The target is the putative sporulation protein YqfC from Eubacteriales.

Target sequence: MNVPGDVLYGDVLVRLSGNREAIIENYKGILLYTPEEIAVACKKFTLRFCGEHMHIQYFSGSDMKVIGTIETITYVSNGDLCF

Starting antibody Fv: VH: QVQLVQSGAEVKETGESLNISCKVSGNSYTYYYISWVRQMPGNGLEWMGRIDPDDSGTNYRPSFQGHVTISADKSTSTAYLQWRSLKASDTAMYYCARDAIAIFGGGIDYISPYIWGQGTMVTVSS VL: EIVMTQSPLTLPVTPGAPASISCRSSQSLLNDFGLNLLDWYLQKPGQSPQLLIYLASNRLSGVPDRFSGSGSGTDFTLKISRVEAEDVGVYYCMQSLELDDFGQGTRLEIK

In silico complex, binder last:
């Protein structure tokens, strides 16, 4: 099993299954959680998921799974969320 | 799209009971809280309290504790704000809101009104 | 209870000009995770309030980029870089560290 760079440096890892599922690893926290917007704090930026009927199926330590209809994923800095 | 639809305007007299409702629609399976916010005529916003519809746990602003009851019916996705005996000072616009949350230390660390209902005007005359 | 004090209470602005609204809290709104639990809302005439900025500086999806929030601890600012007619209404800050407390509101007017 390979150890990706995110384990060594704390980089966030996102794995997508189509537009219906995302698995996020090595995140710091969830800044906003609504069905239309999930903002995930990471070490160097915020990942912003926008879509419809989104929810977090599970989260633990540094892992979580988002399911729903994911329309956009944006890298955001300084806490400024795109629209 | 999640929407909150509140019951219609009420005209009541001092001493009457009242139950106003807030229905959440839009097929949400996401964990959420519902807040109630009062706006007296010509005045600003006052947060009254919130409820977790899953376990009926409530938090009230102390000044509203014992004066109103916040409740929810999970099976109908409806929250309620109730008075046993209205006062003239209860005349106000009442909003419900679905709260946004943040999770940072393994639990919910931030809860803030996000999606708002249209408001229910309550007029209480003596 | 955390006292939230806004200034000015009424803010007349020429269209296209910048606007700045101050919010001060009676105690720090910074939590143990470094988050400032301060939000900004707009209530347009005849409408329900709407969330603009969460956690001091994060603009909600759909809010124009002319809106920005800043500040930390006890002093916070909402800025509008170029005021438009649709920005008219009452702006509220709100703390969410201990329950919720709104500021008294700032009424933005076009002059």
């Amino acid at each position: 099993m390979n150890v990706p760079g995110d384990v060594l440096y704390g980089d966030v890892l996102v794995r997508l299954s189509g537009n219906r599922e995302a698995i996020i690893e090595n995140y710091k926290g969830i800044l906003l959680y609504t069905p239309e917007e999930i903002a995930v704090a990471c070490k160097k930026f915020t990942l912003r998921f926008c879509g419809e009927h989104m929810h977090i199926q599970y989260f633990s330590g540094s892992d979580m799974k988002v399911i729903g209809t994911i329309e956009t994923i944006t890298y955001v800095s300084n806490g400024d969320l795109c629209f | 799209q999640v929407q909150l639809v509140q019951s219609g305007a009420e005209v009541k007299e001092t001493g009457e009971s009242l139950n106003i409702s807030c229905k959440v629609s839009g097929n949400s399976y996401t964990y959420y809280y519902i807040s109630w916010v009062r706006q007296m005529p010509g005045n600003g916003l006052e947060w009254m309290g919130r409820i977790d519809p899953d376990d009926s746990g409530t938090n009230y602003r102390p000044s509203f504790q014992g004066h109103v009851t916040i409740s929810a019916d999970k099976s109908t996705s409806t929250a309620y704000l109730q008075w046993r005996s209205l006062k003239a000072s209860d005349t106000a616009m009442y909003y419900c809101a679905r709260d946004a949350i943040a999770i940072f230390g393994g639990g919910i660390d931030y809860i803030s009104p996000y999606i708002w209902g249209q408001g229910t005007m309550v007029t209480v005359s003596s | 209870e955390i006292v939230m004090t806004q200034s000015p209470l009424t803010l007349p602005v020429t269209p296209g000009a910048p606007a700045s609204i101050s919010c001060r809290s009676s105690q720090s709104l910074l939590n143990d995770f470094g988050l400032n639990l301060l939000d900004w809302y707009l209530q347009k005439p005849g409408q329900s309030p709407q969330l603009l900025i969460y956690l001091a500086s994060n603009r909600l999806s759909g809010v124009p980029d002319r809106f920005s929030g800043s500040g930390s601890g006890t002093d916070f600012t909402l800025k509008i870089s170029r005021v438009e007619a649709e920005d008219v209404g009452v702006y509220y800050c709100m703390q969410s560290l201990e329950l919720d407390d709104f500021g008294q509101g700032t009424r933005l007017e076009i002059k």

All structures and binding effects described here are predicted by computation, not measured in a laboratory.

The first mutant, light-chain L35N (numbering runs sequentially along each chain), is predicted to weaken binding. The leucine, in CDR-L1, only grazes target L31, yet with asparagine the antibody can no longer be placed reliably on the target. A polar amide may suit this nonpolar neighbor poorly. The starting design remains the reference, the best design so far.

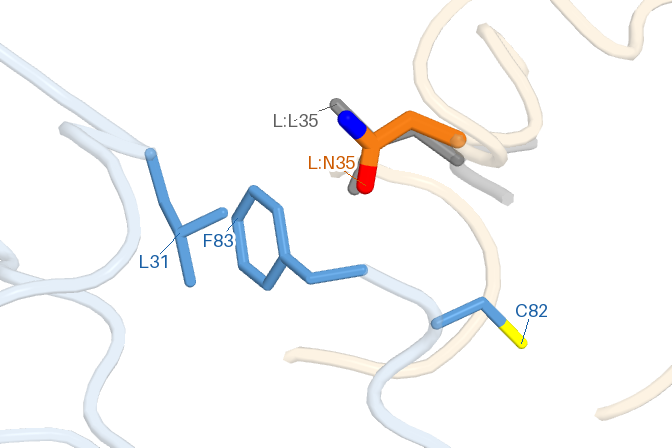
Light-chain L35N near target L31, C82 and F83, with the old side chain in gray, the new one in orange and target residues in blue. In every panel, a dashed line is a polar contact in that particular model; a bond that most other predictions lack is treated as absent in the text.

Heavy-chain Y110S, in CDR-H3, is predicted to strengthen binding. Neither the tyrosine nor the serine keeps a steady contact with the target, so the contacts do not explain the gain. One possibility is that a smaller side chain lets the loop settle more easily. This mutant becomes the reference.

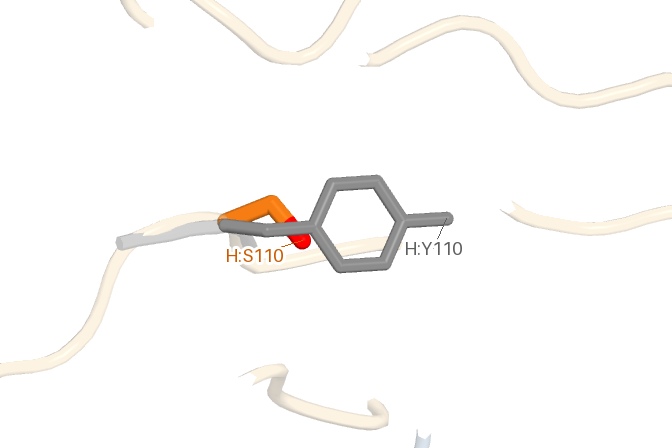
Heavy-chain Y110S, with no target residue close enough to be drawn.

With light-chain L35I, predicted binding is reduced. In the current reference the leucine rests against target F83, whereas isoleucine only brushes target C82 and F83. Heavy-chain T30 also loses its contact with target H55, and heavy-chain F104 its contact with target A41. Isoleucine is just as nonpolar but branches nearer the backbone, which suggests that shape matters here. Leucine stays.

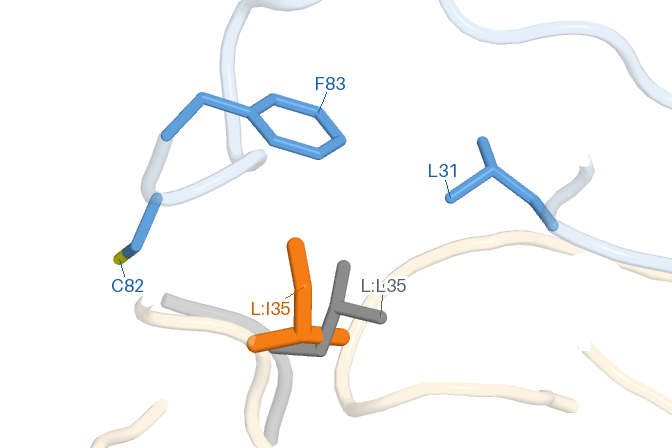
Light-chain L35I beside target L31, C82 and F83.

Light-chain N58R, in CDR-L2, greatly improves predicted binding. The asparagine hardly reaches target L31 and L81. Arginine lies against target L31 and donates a hydrogen bond to the backbone of target N78, so its long aliphatic stem and polar tip probably do two jobs at once. Elsewhere, light-chain L35 gains packing against target L81, while heavy-chain F104 loses contact with target I30 and A41. The replacement joins heavy-chain Y110S in the reference.

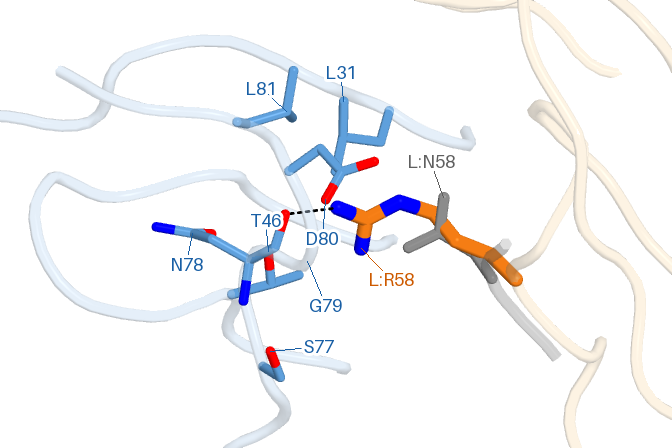
Light-chain N58R among target L31, T46 and the stretch from S77 to L81.

Predicted binding is reduced by heavy-chain Y29W, in CDR-H1. Both aromatic side chains sit against target H55, so the contacts offer no clear cause. The larger indole finds no new partner and may simply be harder to accommodate. Tyrosine is kept.

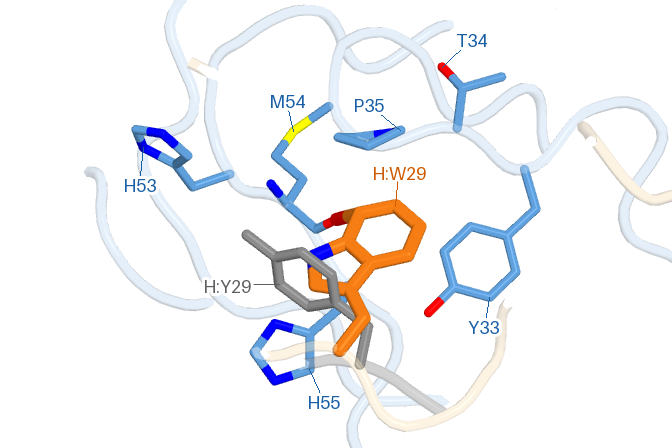
Heavy-chain Y29W with target Y33 to P35 and H53 to H55.

Heavy-chain I103F, in CDR-H3, is predicted to weaken binding. The isoleucine forms a backbone-to-backbone hydrogen bond with target I30 and nestles against target I30 and F59. Phenylalanine keeps all of this and also reaches target Y33, as heavy-chain Y31 now does. Added contacts need not mean a better fit: a plausible reading is that the beta-branched isoleucine better suits a segment paired with a target strand. The reference is unchanged.

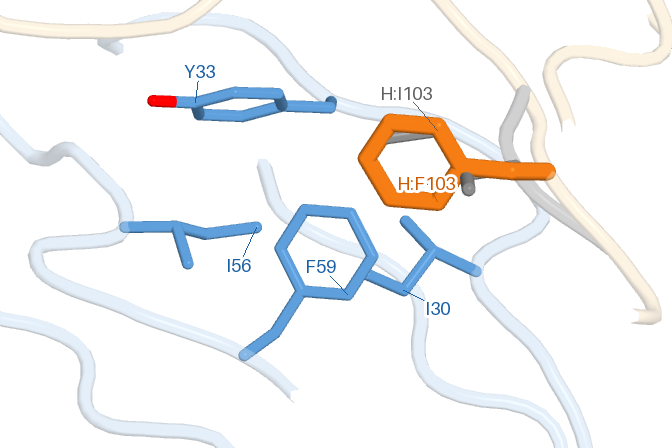
Heavy-chain I103F with target I30, Y33, I56 and F59.

The mutant heavy-chain Y114H + light-chain F33L shows a large drop in predicted binding. In the reference, the CDR-H3 tyrosine leans on target T34 and hydrogen-bonds to target E36, while the CDR-L1 phenylalanine has no lasting target contact. The mutant has no dependable bound arrangement. The shorter histidine may fail to span the same distance, but neither replacement is tested alone, so the loss cannot be assigned. Neither is kept.

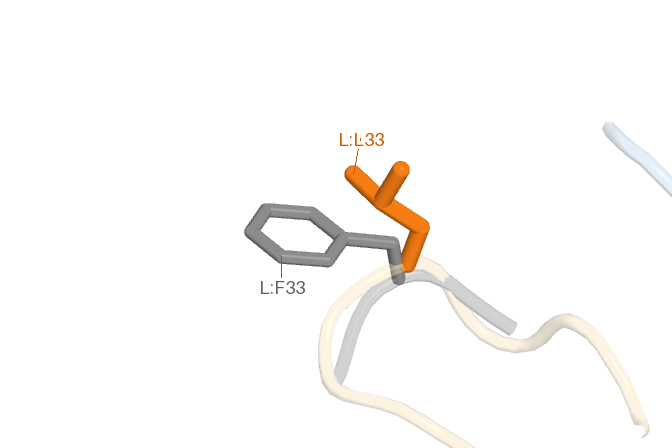
Light-chain F33L, with the mutant laid onto the earlier design's pose and no target residue near enough to be drawn.

Light-chain L60G, in CDR-L2, is predicted to weaken binding sharply. The leucine makes only glancing contact with target L32 and E37, and glycine holds neither. The hydrogen bonds from heavy-chain Y114 to target E36 and from the light-chain S61 backbone to target E37 disappear. Meanwhile heavy-chain R98 forms a salt bridge with target E36, heavy-chain V2 meets that same residue, and heavy-chain T30 meets target P35. Glycine's flexibility may loosen the loop and shift the interface in a way these new contacts cannot offset. Leucine is retained.

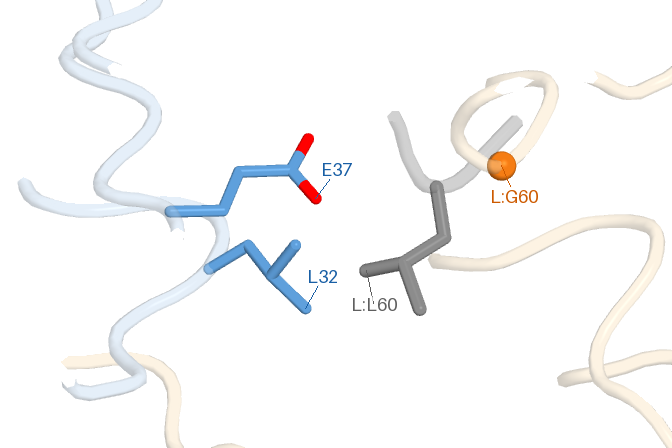
Light-chain L60G next to target L32 and E37.

With light-chain L35H, predicted binding is greatly reduced. The reference leucine now sits against target L81, and with histidine the complex cannot be modelled with confidence. A flat, polar ring is probably a poor substitute in a contact between leucines. The reference stands.

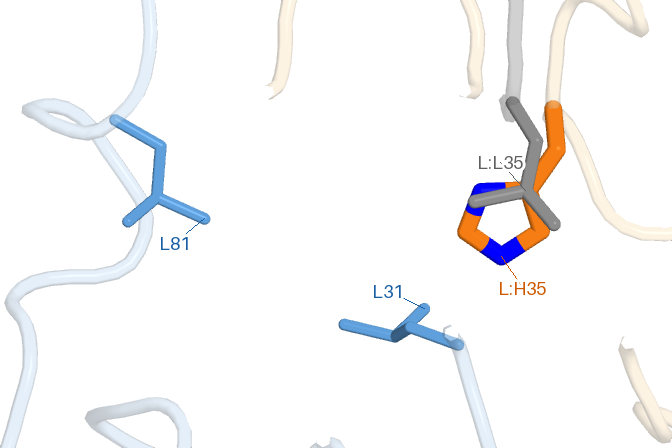
Light-chain L35H near target L31 and L81.

Heavy-chain T30P+I101L improves predicted binding. In CDR-H1, the threonine skims target Y33, and proline has no steady target contact. In CDR-H3, position 101 keeps its backbone-to-backbone hydrogen bond with target Y33, and leucine adds packing against that residue. The gain could come from this packing, from proline stiffening its loop, or from both, since no mutant separates them. Both replacements enter the reference.

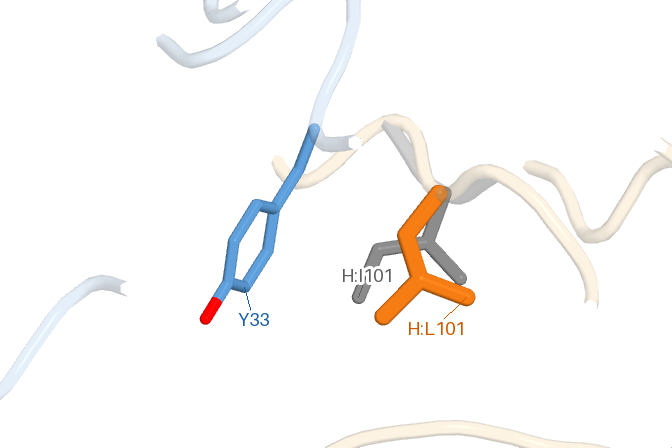
Heavy-chain I101L beside target Y33.

Light-chain L35N, made on this new reference, is predicted to weaken binding greatly. Leucine's contact with target L81 is lost, and asparagine finds no stable partner. Heavy-chain I115 also leaves target P35, although light-chain R58 gains a hydrogen bond to target T46. The direction matches the first mutant and again suggests that a polar group of similar size cannot stand in for leucine. The replacement is dropped.

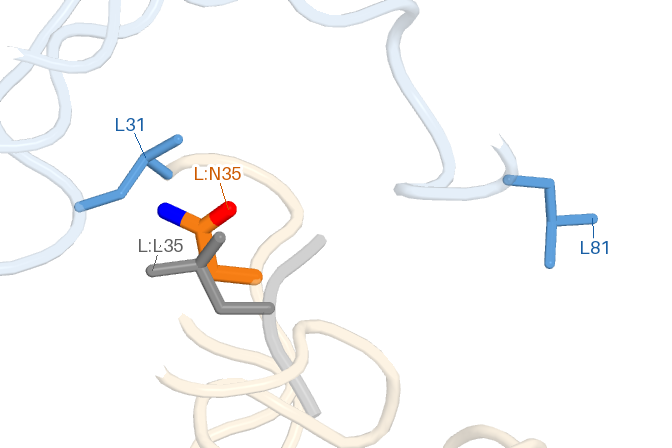
Light-chain L35N with target L31 and L81.

For heavy-chain Y29Q + light-chain Y54L, predicted binding falls steeply. In the reference, heavy-chain Y29 lies against target P35, H53 and H55 and hydrogen-bonds to the H53 backbone. Light-chain Y54, a framework residue, covers target L31 and L32. The mutant's placement is too uncertain to yield contacts. Removing broad aromatic surfaces from separate parts of the interface is a likely cause, though the share of each is unknown. Both tyrosines stay.

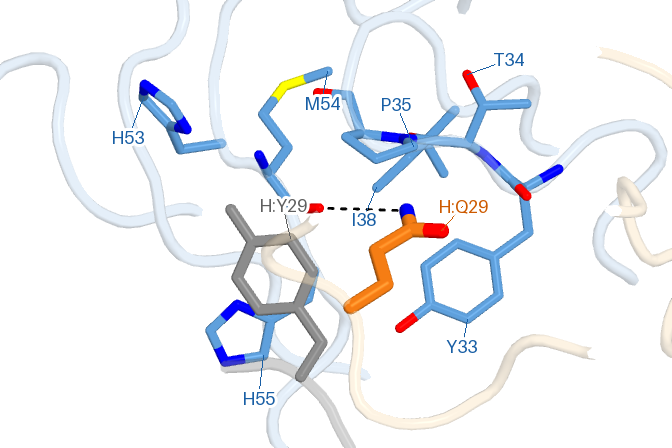
Heavy-chain Y29Q with target Y33 to P35, I38 and H53 to H55.

Light-chain L35I, repeated on the current reference, strongly reduces predicted binding. Here leucine and isoleucine both contact target L81, so the contacts do not account for the loss. Since isoleucine, asparagine and histidine all fare worse, the position appears to need leucine's particular shape as well as its nonpolar character. The reference does not change.

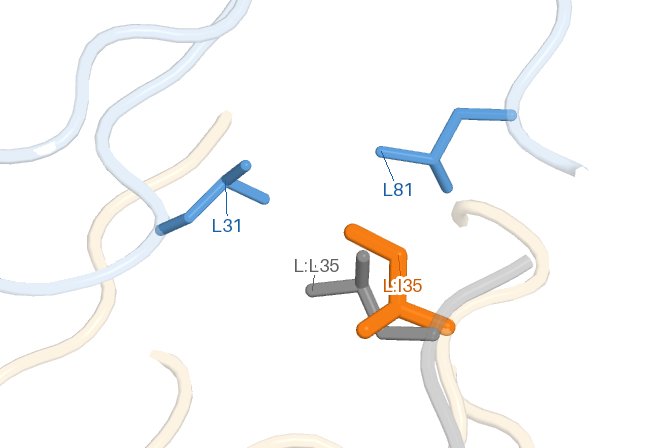
Light-chain L35I with target L31 and L81.

Light-chain Y54F+R58N is predicted to weaken binding by a wide margin. Phenylalanine preserves the tyrosine's packing against target L31 and L32. Asparagine touches target L81 but gives up arginine's contact with target L31 and its hydrogen bond to target N78. Heavy-chain F104 loses target F83 and light-chain L35 loses target L81, while light-chain S61 gains a hydrogen bond to target E37. The earlier gain from light-chain N58R alone makes the reversal the likelier cause, although a cost from removing the tyrosine hydroxyl cannot be excluded. Neither replacement is carried forward.

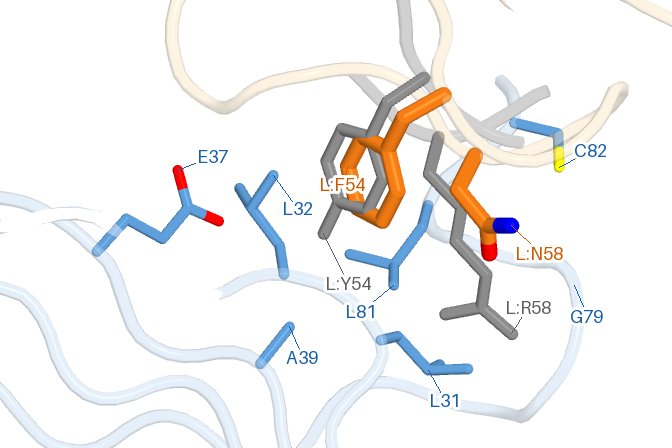
Light-chain Y54F+R58N among target residues including L31, L32, E37 and L81.

Heavy-chain S28D, in CDR-H1, leaves predicted binding essentially unchanged. Serine has no persistent target contact, while aspartate comes just within reach of target H53 and H55, and the heavy-chain G26 backbone gains a hydrogen bond to target H53. These additions may be too peripheral to matter. Serine is kept.

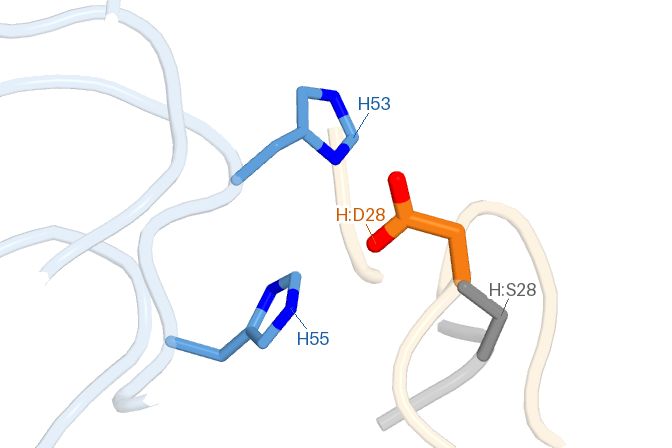
Heavy-chain S28D near target H53 and H55.

The best design overall carries heavy-chain T30P+I101L+Y110S and light-chain N58R. Its predicted binding is greatly improved over the start, and its interface is modelled with confidence.

Final design: VH: QVQLVQSGAEVKETGESLNISCKVSGNSYPYYYISWVRQMPGNGLEWMGRIDPDDSGTNYRPSFQGHVTISADKSTSTAYLQWRSLKASDTAMYYCARDALAIFGGGIDSISPYIWGQGTMVTVSS VL: EIVMTQSPLTLPVTPGAPASISCRSSQSLLNDFGLNLLDWYLQKPGQSPQLLIYLASRRLSGVPDRFSGSGSGTDFTLKISRVEAEDVGVYYCMQSLELDDFGQGTRLEIK

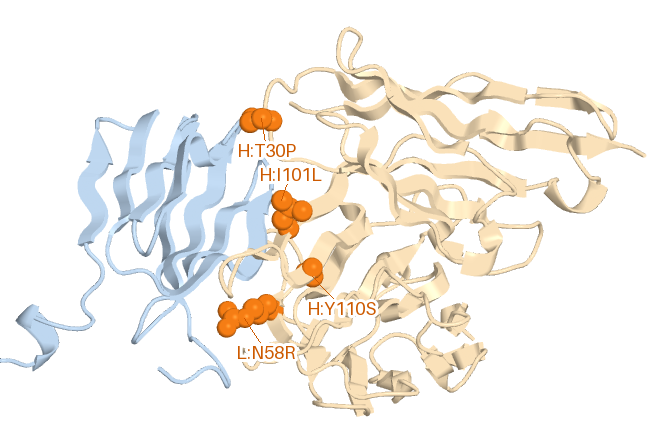
The whole final complex, with the target in pale blue, the antibody in pale orange and the side chains that differ from the start as orange spheres.

The predictions favor a binder whose CDR-H3 pairs with the target strand running from I30 to Y33. Heavy-chain L101 and I103 make the backbone hydrogen bonds and add aliphatic packing, the first against target Y33 and the second against target I30 and F59. Target L31 is the nonpolar hub, surrounded by heavy-chain A102 and F104 and light-chain Y54, L55 and R58. At light-chain 58 the preference is for arginine, long enough to cover target L31 while bonding to the target N78 backbone. At light-chain 35 it is for leucine, set against target L81.

Around target P35, the favored design keeps two tyrosines that combine packing with hydrogen bonding: heavy-chain Y29 toward target H53, and heavy-chain Y114 toward target T34 and E36. Residues with little or no direct contact also count, with serine preferred over tyrosine at heavy-chain 110 and leucine over glycine at light-chain 60.

The predictions argue against larger aromatic side chains at heavy-chain 29 and 103, and against polar or beta-branched ones at light-chain 35. They also suggest caution in replacing the interface tyrosines, although most of that evidence comes from paired replacements.